Designing a small binder for a Bacillales lactoylglutathione lyase family enzyme

The binder covers a patch of beta strands and adjoining loops, where aromatic and aliphatic side chains lie alongside a positively charged lysine and arginine. This surface belongs to the target, a catechol 2,3-dioxygenase-like lactoylglutathione lyase family enzyme from Bacillales.

Target sequence: MSHSLFNGIHYIRIPVVNLSESVSWYSECLQFTLKFNRGDLAVLSLEEGPLFVLVEADENSRGHFFKNGEPEFSVGLTTSNINRLYNYLVDQDVKVEPIQEDEGHQFFHFYDPNGNKLQVHN

Starting binder, 66 residues: SRHKYKLLTPEQLELAKESLRQMIKNAKNEEDYRDIAFATGLVAEVVDDVESLRKWVNDLLEEKLQ

A model of the two together, with the target as the first chain:
Amino acid sequence: MSHSLFNGIHYIRIPVVNLSESVSWYSECLQFTLKFNRGDLAVLSLEEGPLFVLVEADENSRGHFFKNGEPEFSVGLTTSNINRLYNYLVDQDVKVEPIQEDEGHQFFHFYDPNGNKLQVHN
Amino acid sequence: SRHKYKLLTPEQLELAKESLRQMIKNAKNEEDYRDIAFATGLVAEVVDDVESLRKWVNDLLEEKLQ
């Protein structure tokens, strides 16, 4: 058998409170590419991976889950230089948690303006 | 309305069409064309005249090949 039942993950969807503000933040601050904007949702991308769809949604919606009452990221990103990214995000007043190490990799968590928790690792 | 979703306002429709125009202009590979089809489908959910939308998208694709 040469193939699985699915070929890949085409897109993920992240709820946001204000689409235009979130599109600006992801595209200008995080340098995602804006590909399509419908006014109530937008499609962004990075060089690799699934499309990153921002959807205007109810205020208490989150693009992460909770485990034992604590937020847990649903989306993990990769970067080639985690220290440079960390310092950049701090300089941009992005809410970040301290860099941690696990099994020879570094990672940290950060939050978008909607309070969505994300992880990035090298 | 007959749609599951609210229809786009004129301003939202123009924003979506400009986005599609840019996607078509910048398309380079099969993945880009898949994304155009996806985005066109997103617009089709929120317009009354899907046939006109698809013709408009097709016309832009033909112009790009010229």

All structures here are modeled, so every effect on binding is a prediction rather than a measurement.

The binder meets the target with two helices and a loop. Ala16, Ser19, Leu20 and Met23 of helix 1 gather around target Phe36, together with Ala39, Leu42 and Val43 of helix 2. Binder Asp32 and Asp35 form salt bridges with target Lys35, while binder Glu45 pairs with target Arg38.

Each candidate makes one substitution in the baseline, the best design so far. Residues belong to the binder unless marked as the target's.

1. Does V43N reduce the binder's affinity for the target? Yes, predicted affinity falls sharply. Val43 in helix 2 rests against target Phe36, and with asparagine there the binder cannot be placed reliably on the target. The new contacts are therefore unknown, but a polar amide is probably a poor replacement for a hydrophobic side chain beside this ring.

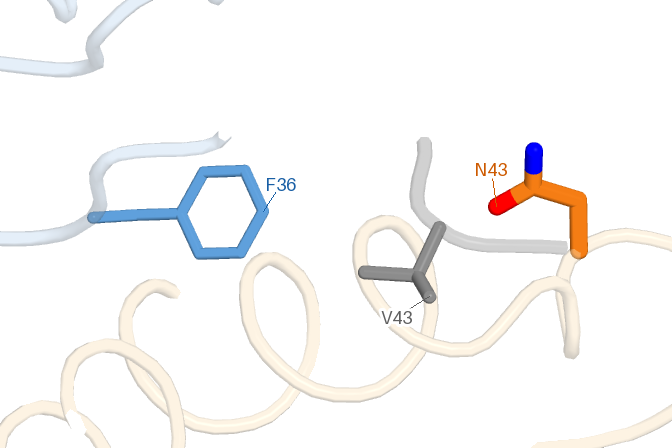
V43N laid onto the earlier design's pose, with the old side chain in gray, the new one in orange and target Phe36 in blue. Dashes in these pictures mark polar contacts in a single prediction; the text follows the consensus of the predictions, so the two can differ.

2. Suppose L15M were present: would this be a poorer binder? No, it is predicted to be a better one. Leucine and methionine both lie against target Asn37 from helix 1, so the contacts alone do not explain the gain. The flexible, unbranched methionine may simply fit more comfortably. L15M joins the baseline.

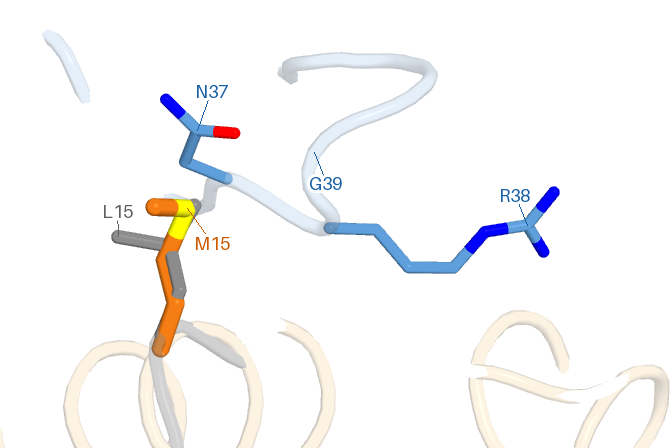
L15M with target Asn37, Arg38 and Gly39.

3. Is the binder worse than the baseline after A16Y? Yes, it is expected to bind less well. Ala16 in helix 1 touches target Phe36 and Arg38, whereas tyrosine keeps only the arginine. Nearby, Leu20 loses target Phe36, Met23 loses target Lys35, and Leu8 shifts from target Arg38 to Asp40. The large ring seems to displace its neighbors, and a new hydrogen bond from Gln12 to the backbone of target Gly39 does not compensate.

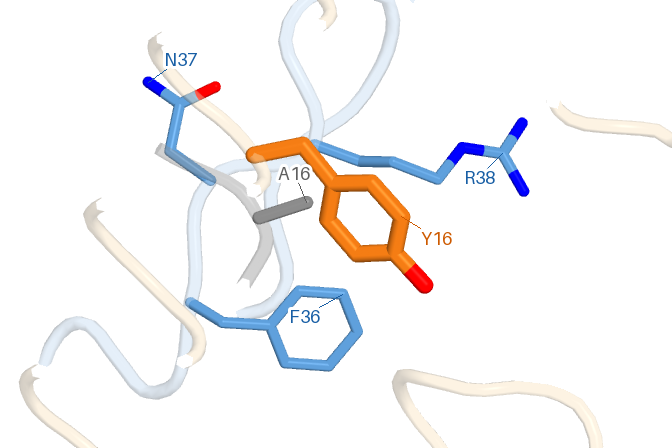
A16Y with target Phe36, Asn37 and Arg38.

4. Can D35E go in without costing binding? Yes, binding is predicted to improve. Glutamate keeps the salt bridge from helix 2 to target Lys35 but gives up aspartate's hydrogen bond to target His10 and its contact with target Leu51. Gln12 now reaches target Gly39, while Ala16 loses target Phe36, and Met23 and Asp32 lose target Lys35. These losses make the gain hard to explain, though the longer acid may meet the lysine at a better angle. D35E is carried forward.

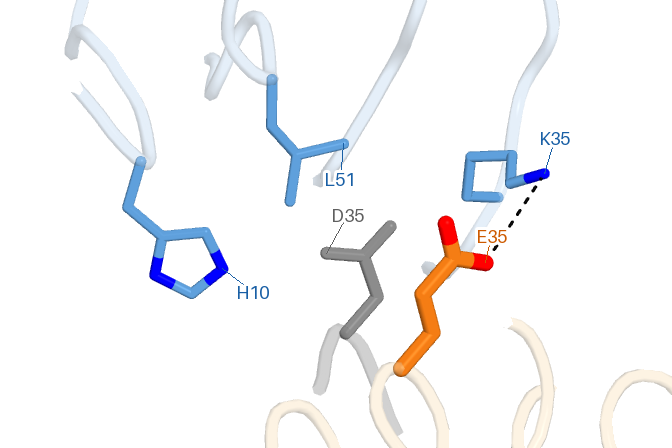
D35E with target His10, Lys35 and Leu51.

5. Is K25E a gain, a loss or neutral for binding? It is predicted to be neutral. Neither lysine nor glutamate makes lasting contact with the target from this helix 1 position, which probably explains why reversing the charge matters so little. The baseline keeps Lys25.

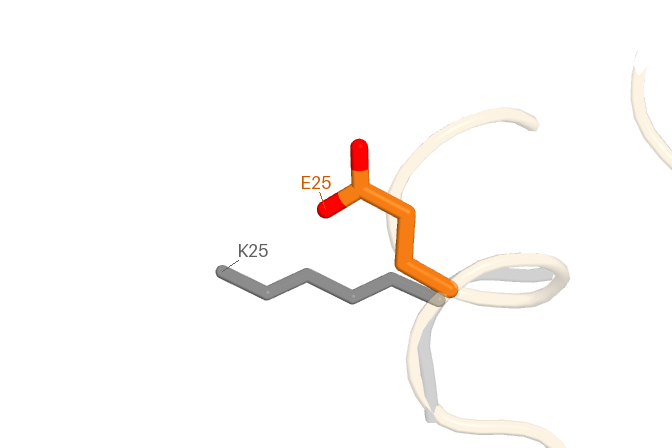
K25E, with no target residue near enough to be drawn.

6. Does M15E weaken affinity for the target? Yes, computed affinity drops steeply. Met15 lies against target Asn37 and Gly39 in the current baseline. Glutamate stays with the asparagine and even hydrogen-bonds to it, but leaves the glycine. That bond may not repay the cost of drawing a charged group partly out of water, at a site that accommodates nonpolar leucine and methionine.

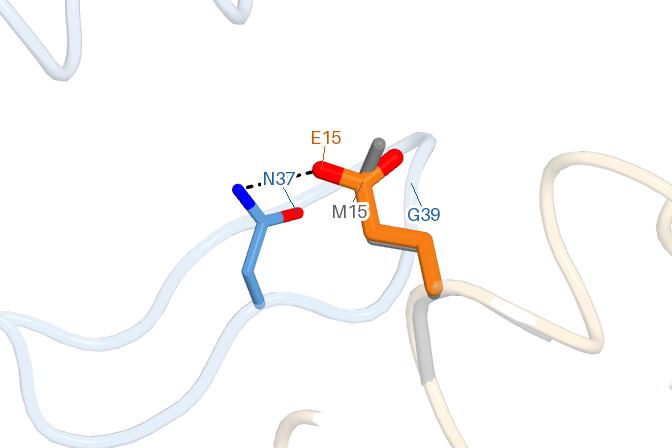
M15E with target Asn37 and Gly39.

7. With Q12R present, would the design become a poorer binder? No, it is modeled as about as good as before. Gln12 in helix 1 touches target Gly39. Arginine adds a hydrogen bond to that residue's backbone, a contact with target Asp40 and a salt bridge to target Glu56, while Met15 loses target Asn37. That loss, or the cost of holding a long side chain still, may cancel the additions. Gln12 stays.

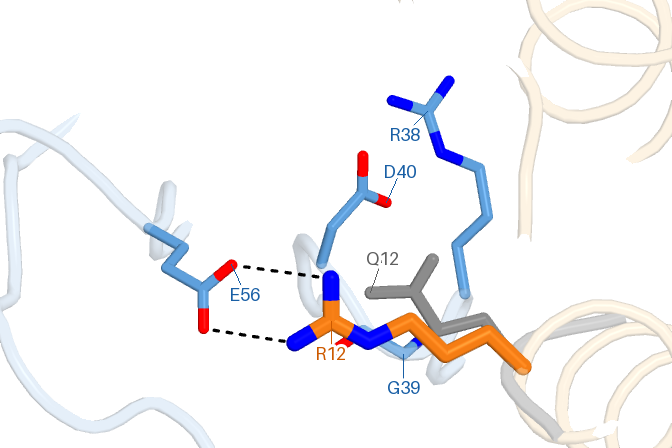
Q12R with target Arg38, Gly39, Asp40 and Glu56.

8. Does A16L leave a worse binder than the baseline? Yes, predicted binding is weaker. Leucine touches target Arg38 as alanine does, but Leu8 loses that arginine, Gln12 loses target Gly39 and Met15 loses target Asn37. Helix 2 gains some contacts, including Phe38 with target Val43, without making up the difference. Since tyrosine also sets the design back, position 16 appears to have little room for bulk.

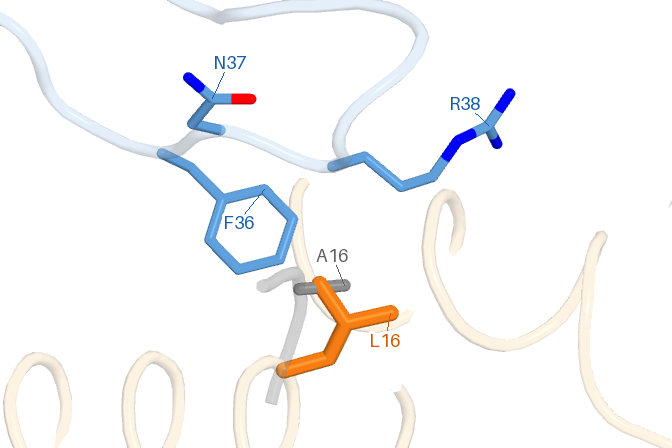
A16L with target Phe36, Asn37 and Arg38.

9. Can A39W be ordered without fear of losing binding? No, binding is expected to drop a long way. Ala39 in helix 2 sits against target Phe36. Tryptophan keeps that contact and reaches target Val43, but Glu35 loses its salt bridge to target Lys35, Met15 loses target Asn37, and Leu8 moves off target Arg38. The indole probably acts as a wedge where a methyl group allows close approach.

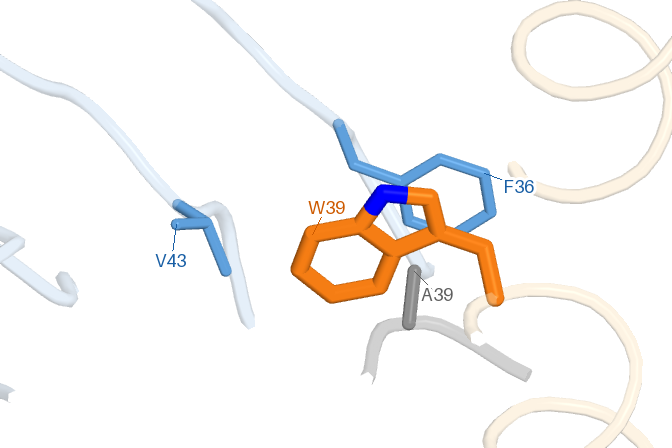
A39W with target Phe36 and Val43.

10. Should S19Y count as a gain, a loss or neutral? It counts as a large predicted loss. Ser19 in helix 1 touches target Phe36 and hydrogen-bonds to the backbone of target Asn37. Tyrosine spreads over target Leu34, Phe36 and Asn37 but lacks that bond. Both side chains carry a hydroxyl, yet apparently only the short serine holds it where the target backbone can use it.

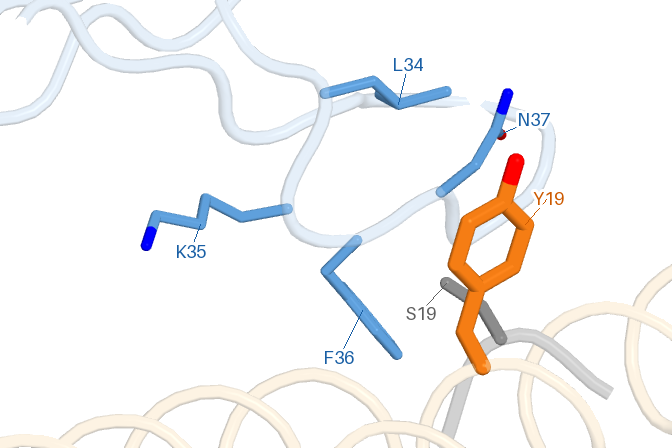
S19Y with target Leu34, Lys35, Phe36 and Asn37.

11. Does M23Y lower the binder's affinity? Yes, modeled affinity is much lower. Met23 in helix 1 contacts target Phe36, and tyrosine touches both that ring and target Lys35. Farther along the helix, however, Gln12 loses target Gly39 and Met15 loses target Asn37. A rigid ring may shift the helix where flexible methionine can adapt.

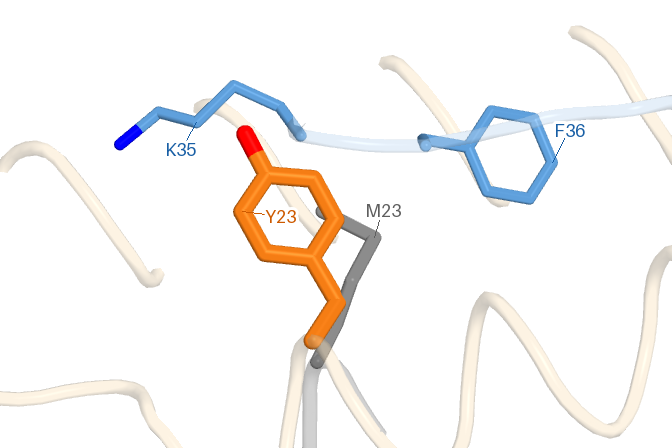
M23Y with target Lys35 and Phe36.

12. Suppose the binder carried V46K: would it bind more poorly? No, it is predicted to bind better. Like valine, lysine lies against target Arg38 from helix 2, although it brings a positive charge close to another. Ala16 also regains target Phe36. The contacts do not settle the cause, but lysine's long hydrocarbon stem may fit along the arginine well enough to outweigh the repulsion. V46K enters the baseline.

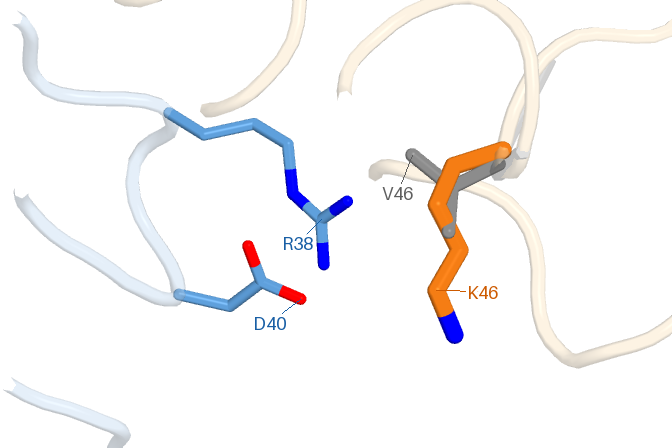
V46K with target Arg38 and Asp40.

13. Is the K46Q candidate a worse binder than the baseline? Yes, it is computed to bind worse. Glutamine removes the like charge but only grazes target Arg38, and Glu45 loses its salt bridge to that residue. Met15 picks up target Gly39, evidently too little to compensate. Close contact with the arginine seems to matter more here than relief from repulsion.

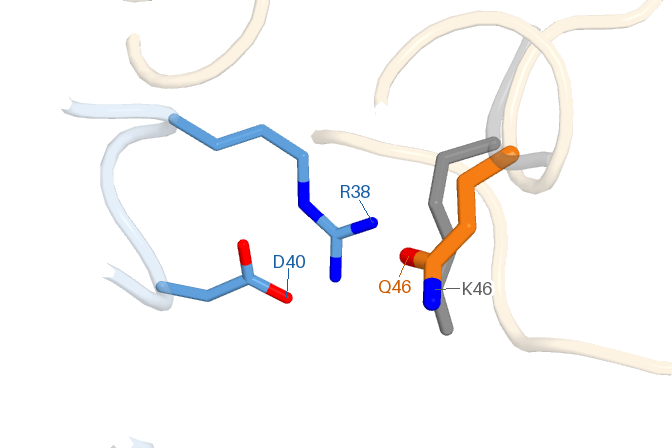
K46Q with target Arg38 and Asp40.

14. Can V43R be introduced with no worry about binding? No, a severe drop is predicted. The valine touching target Phe36 becomes long and charged, and the modeled complex has no dependable arrangement from which to read contacts. Together with V43N, this suggests that binder position 43 needs a nonpolar side chain.

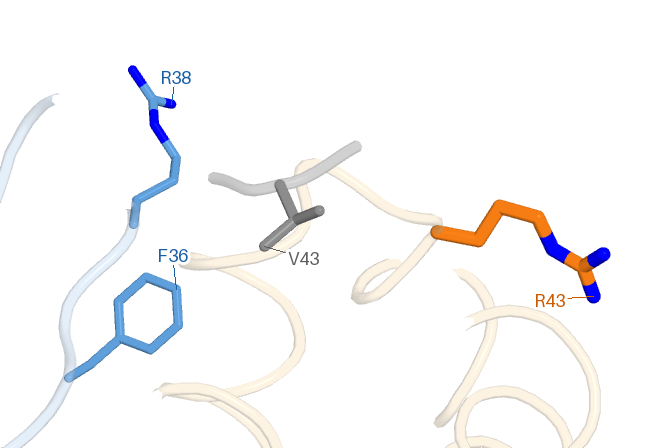
V43R laid onto the earlier design's pose, with target Phe36 and Arg38.

15. Is L42N best described as a gain, a loss or neutral? The prediction is a heavy loss. Leu42 in helix 2 presses against target Phe36 and makes a backbone hydrogen bond to target Arg38. Asparagine keeps the bond but loses the ring. Ala16 also loses target Phe36, Phe38 loses target Tyr11, and Met15 trades target Asn37 for Gly39. Leucine's hydrophobic contact probably helps seat both helices.

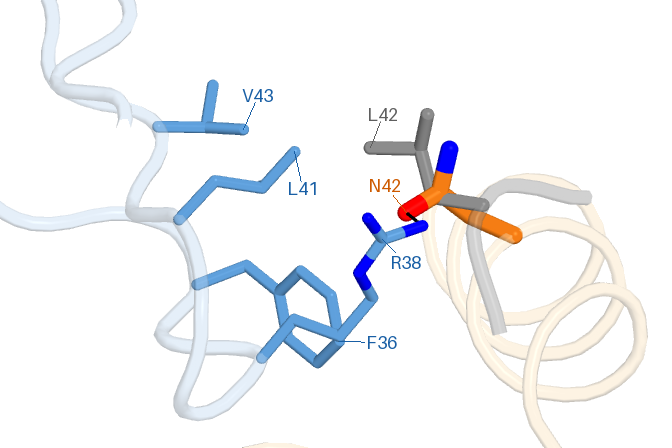
L42N with target Phe36, Arg38, Leu41 and Val43.

16. Does L42A reduce affinity? Yes, expected affinity decreases greatly. Again the backbone bond survives while the contact with target Phe36 disappears. Ala16 loses that ring too, Phe38 loses target Leu51, and Glu45 no longer pairs with target Arg38. Because alanine is nonpolar, the two substitutions together imply that position 42 needs reach as well as hydrophobicity.

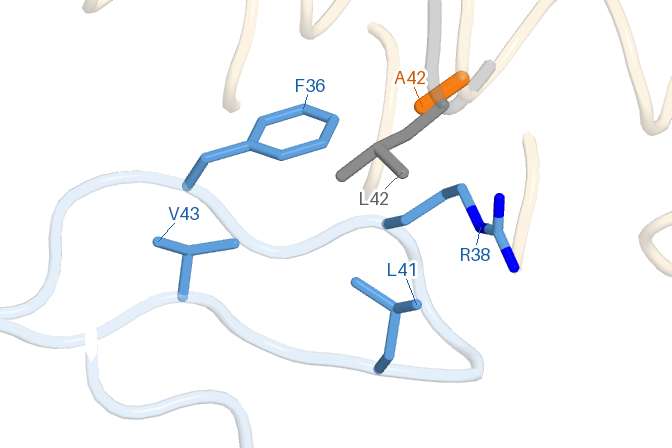
L42A with target Phe36, Arg38, Leu41 and Val43.

17. If A39K were present, would the binder be poorer? Yes, it is predicted to be far poorer. Alanine fits against target Phe36, whereas the lysine candidate yields no trustworthy bound structure. Burying a charge is probably costly, and the result with tryptophan suggests that size is also a problem here.

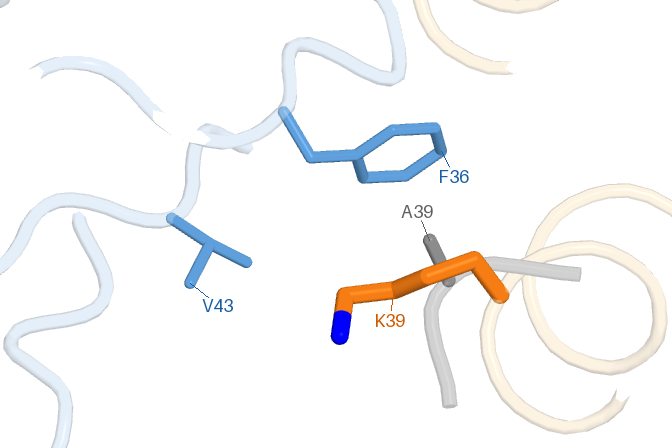
A39K with target Phe36 and Val43.

18. After L8V, is binding worse than in the baseline? Yes, modeled binding is much worse. Leu8 reaches from a binder loop to target Arg38, while valine makes no consistent contact with the target. Although valine is also hydrophobic, it is one carbon shorter and apparently cannot span the gap.

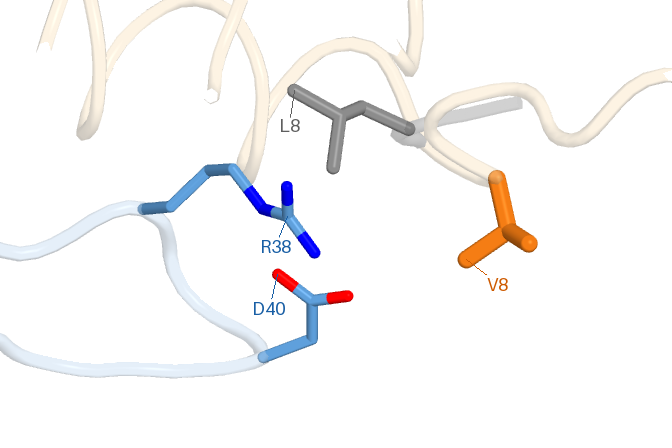
L8V with target Arg38 and Asp40.

The best design overall carries L15M, D35E and V46K. It is predicted to bind far better than the starting binder, and its interface is modeled with confidence.

Final sequence: SRHKYKLLTPEQLEMAKESLRQMIKNAKNEEDYREIAFATGLVAEKVDDVESLRKWVNDLLEEKLQ

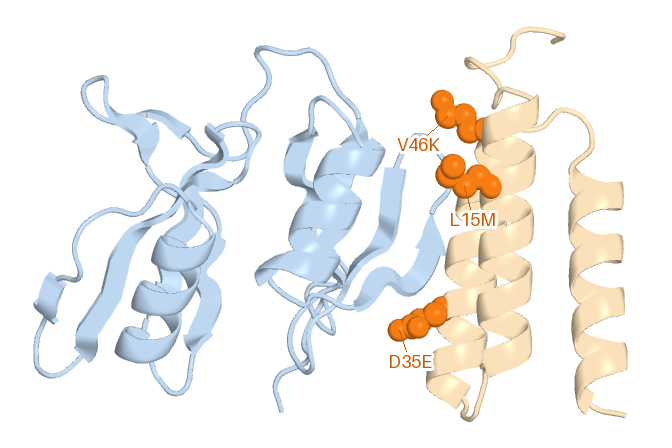
The whole final complex, with the target in pale blue, the binder in pale orange and the side chains that differ from the start as orange spheres.

The predictions favor a close, mostly hydrophobic fit around target Phe36. That means small alanines at binder positions 16 and 39, a nonpolar valine at 43, leucine's reach at 42 and a flexible methionine at 23. Beside target Asn37, they favor Ser19 for its hydrogen bond to the backbone and methionine at 15. Leu20 against target Phe36, and Phe38 against target His10, Tyr11 and Leu51, also form part of the interface, though neither is tested by substitution.

Around the target's positive charges, the predictions prefer glutamate to aspartate at binder position 35, facing target Lys35. They also favor side chains long enough to lie against target Arg38, namely Leu8 and Lys46, alongside the salt bridge from Glu45. They argue against bulky replacements at 16, 19, 23 and 39, polar or charged groups at 42 and 43, an acid at 15, and shorter side chains at 8 and 42. Extra contacts alone bring no predicted benefit when they come at the expense of the existing fit.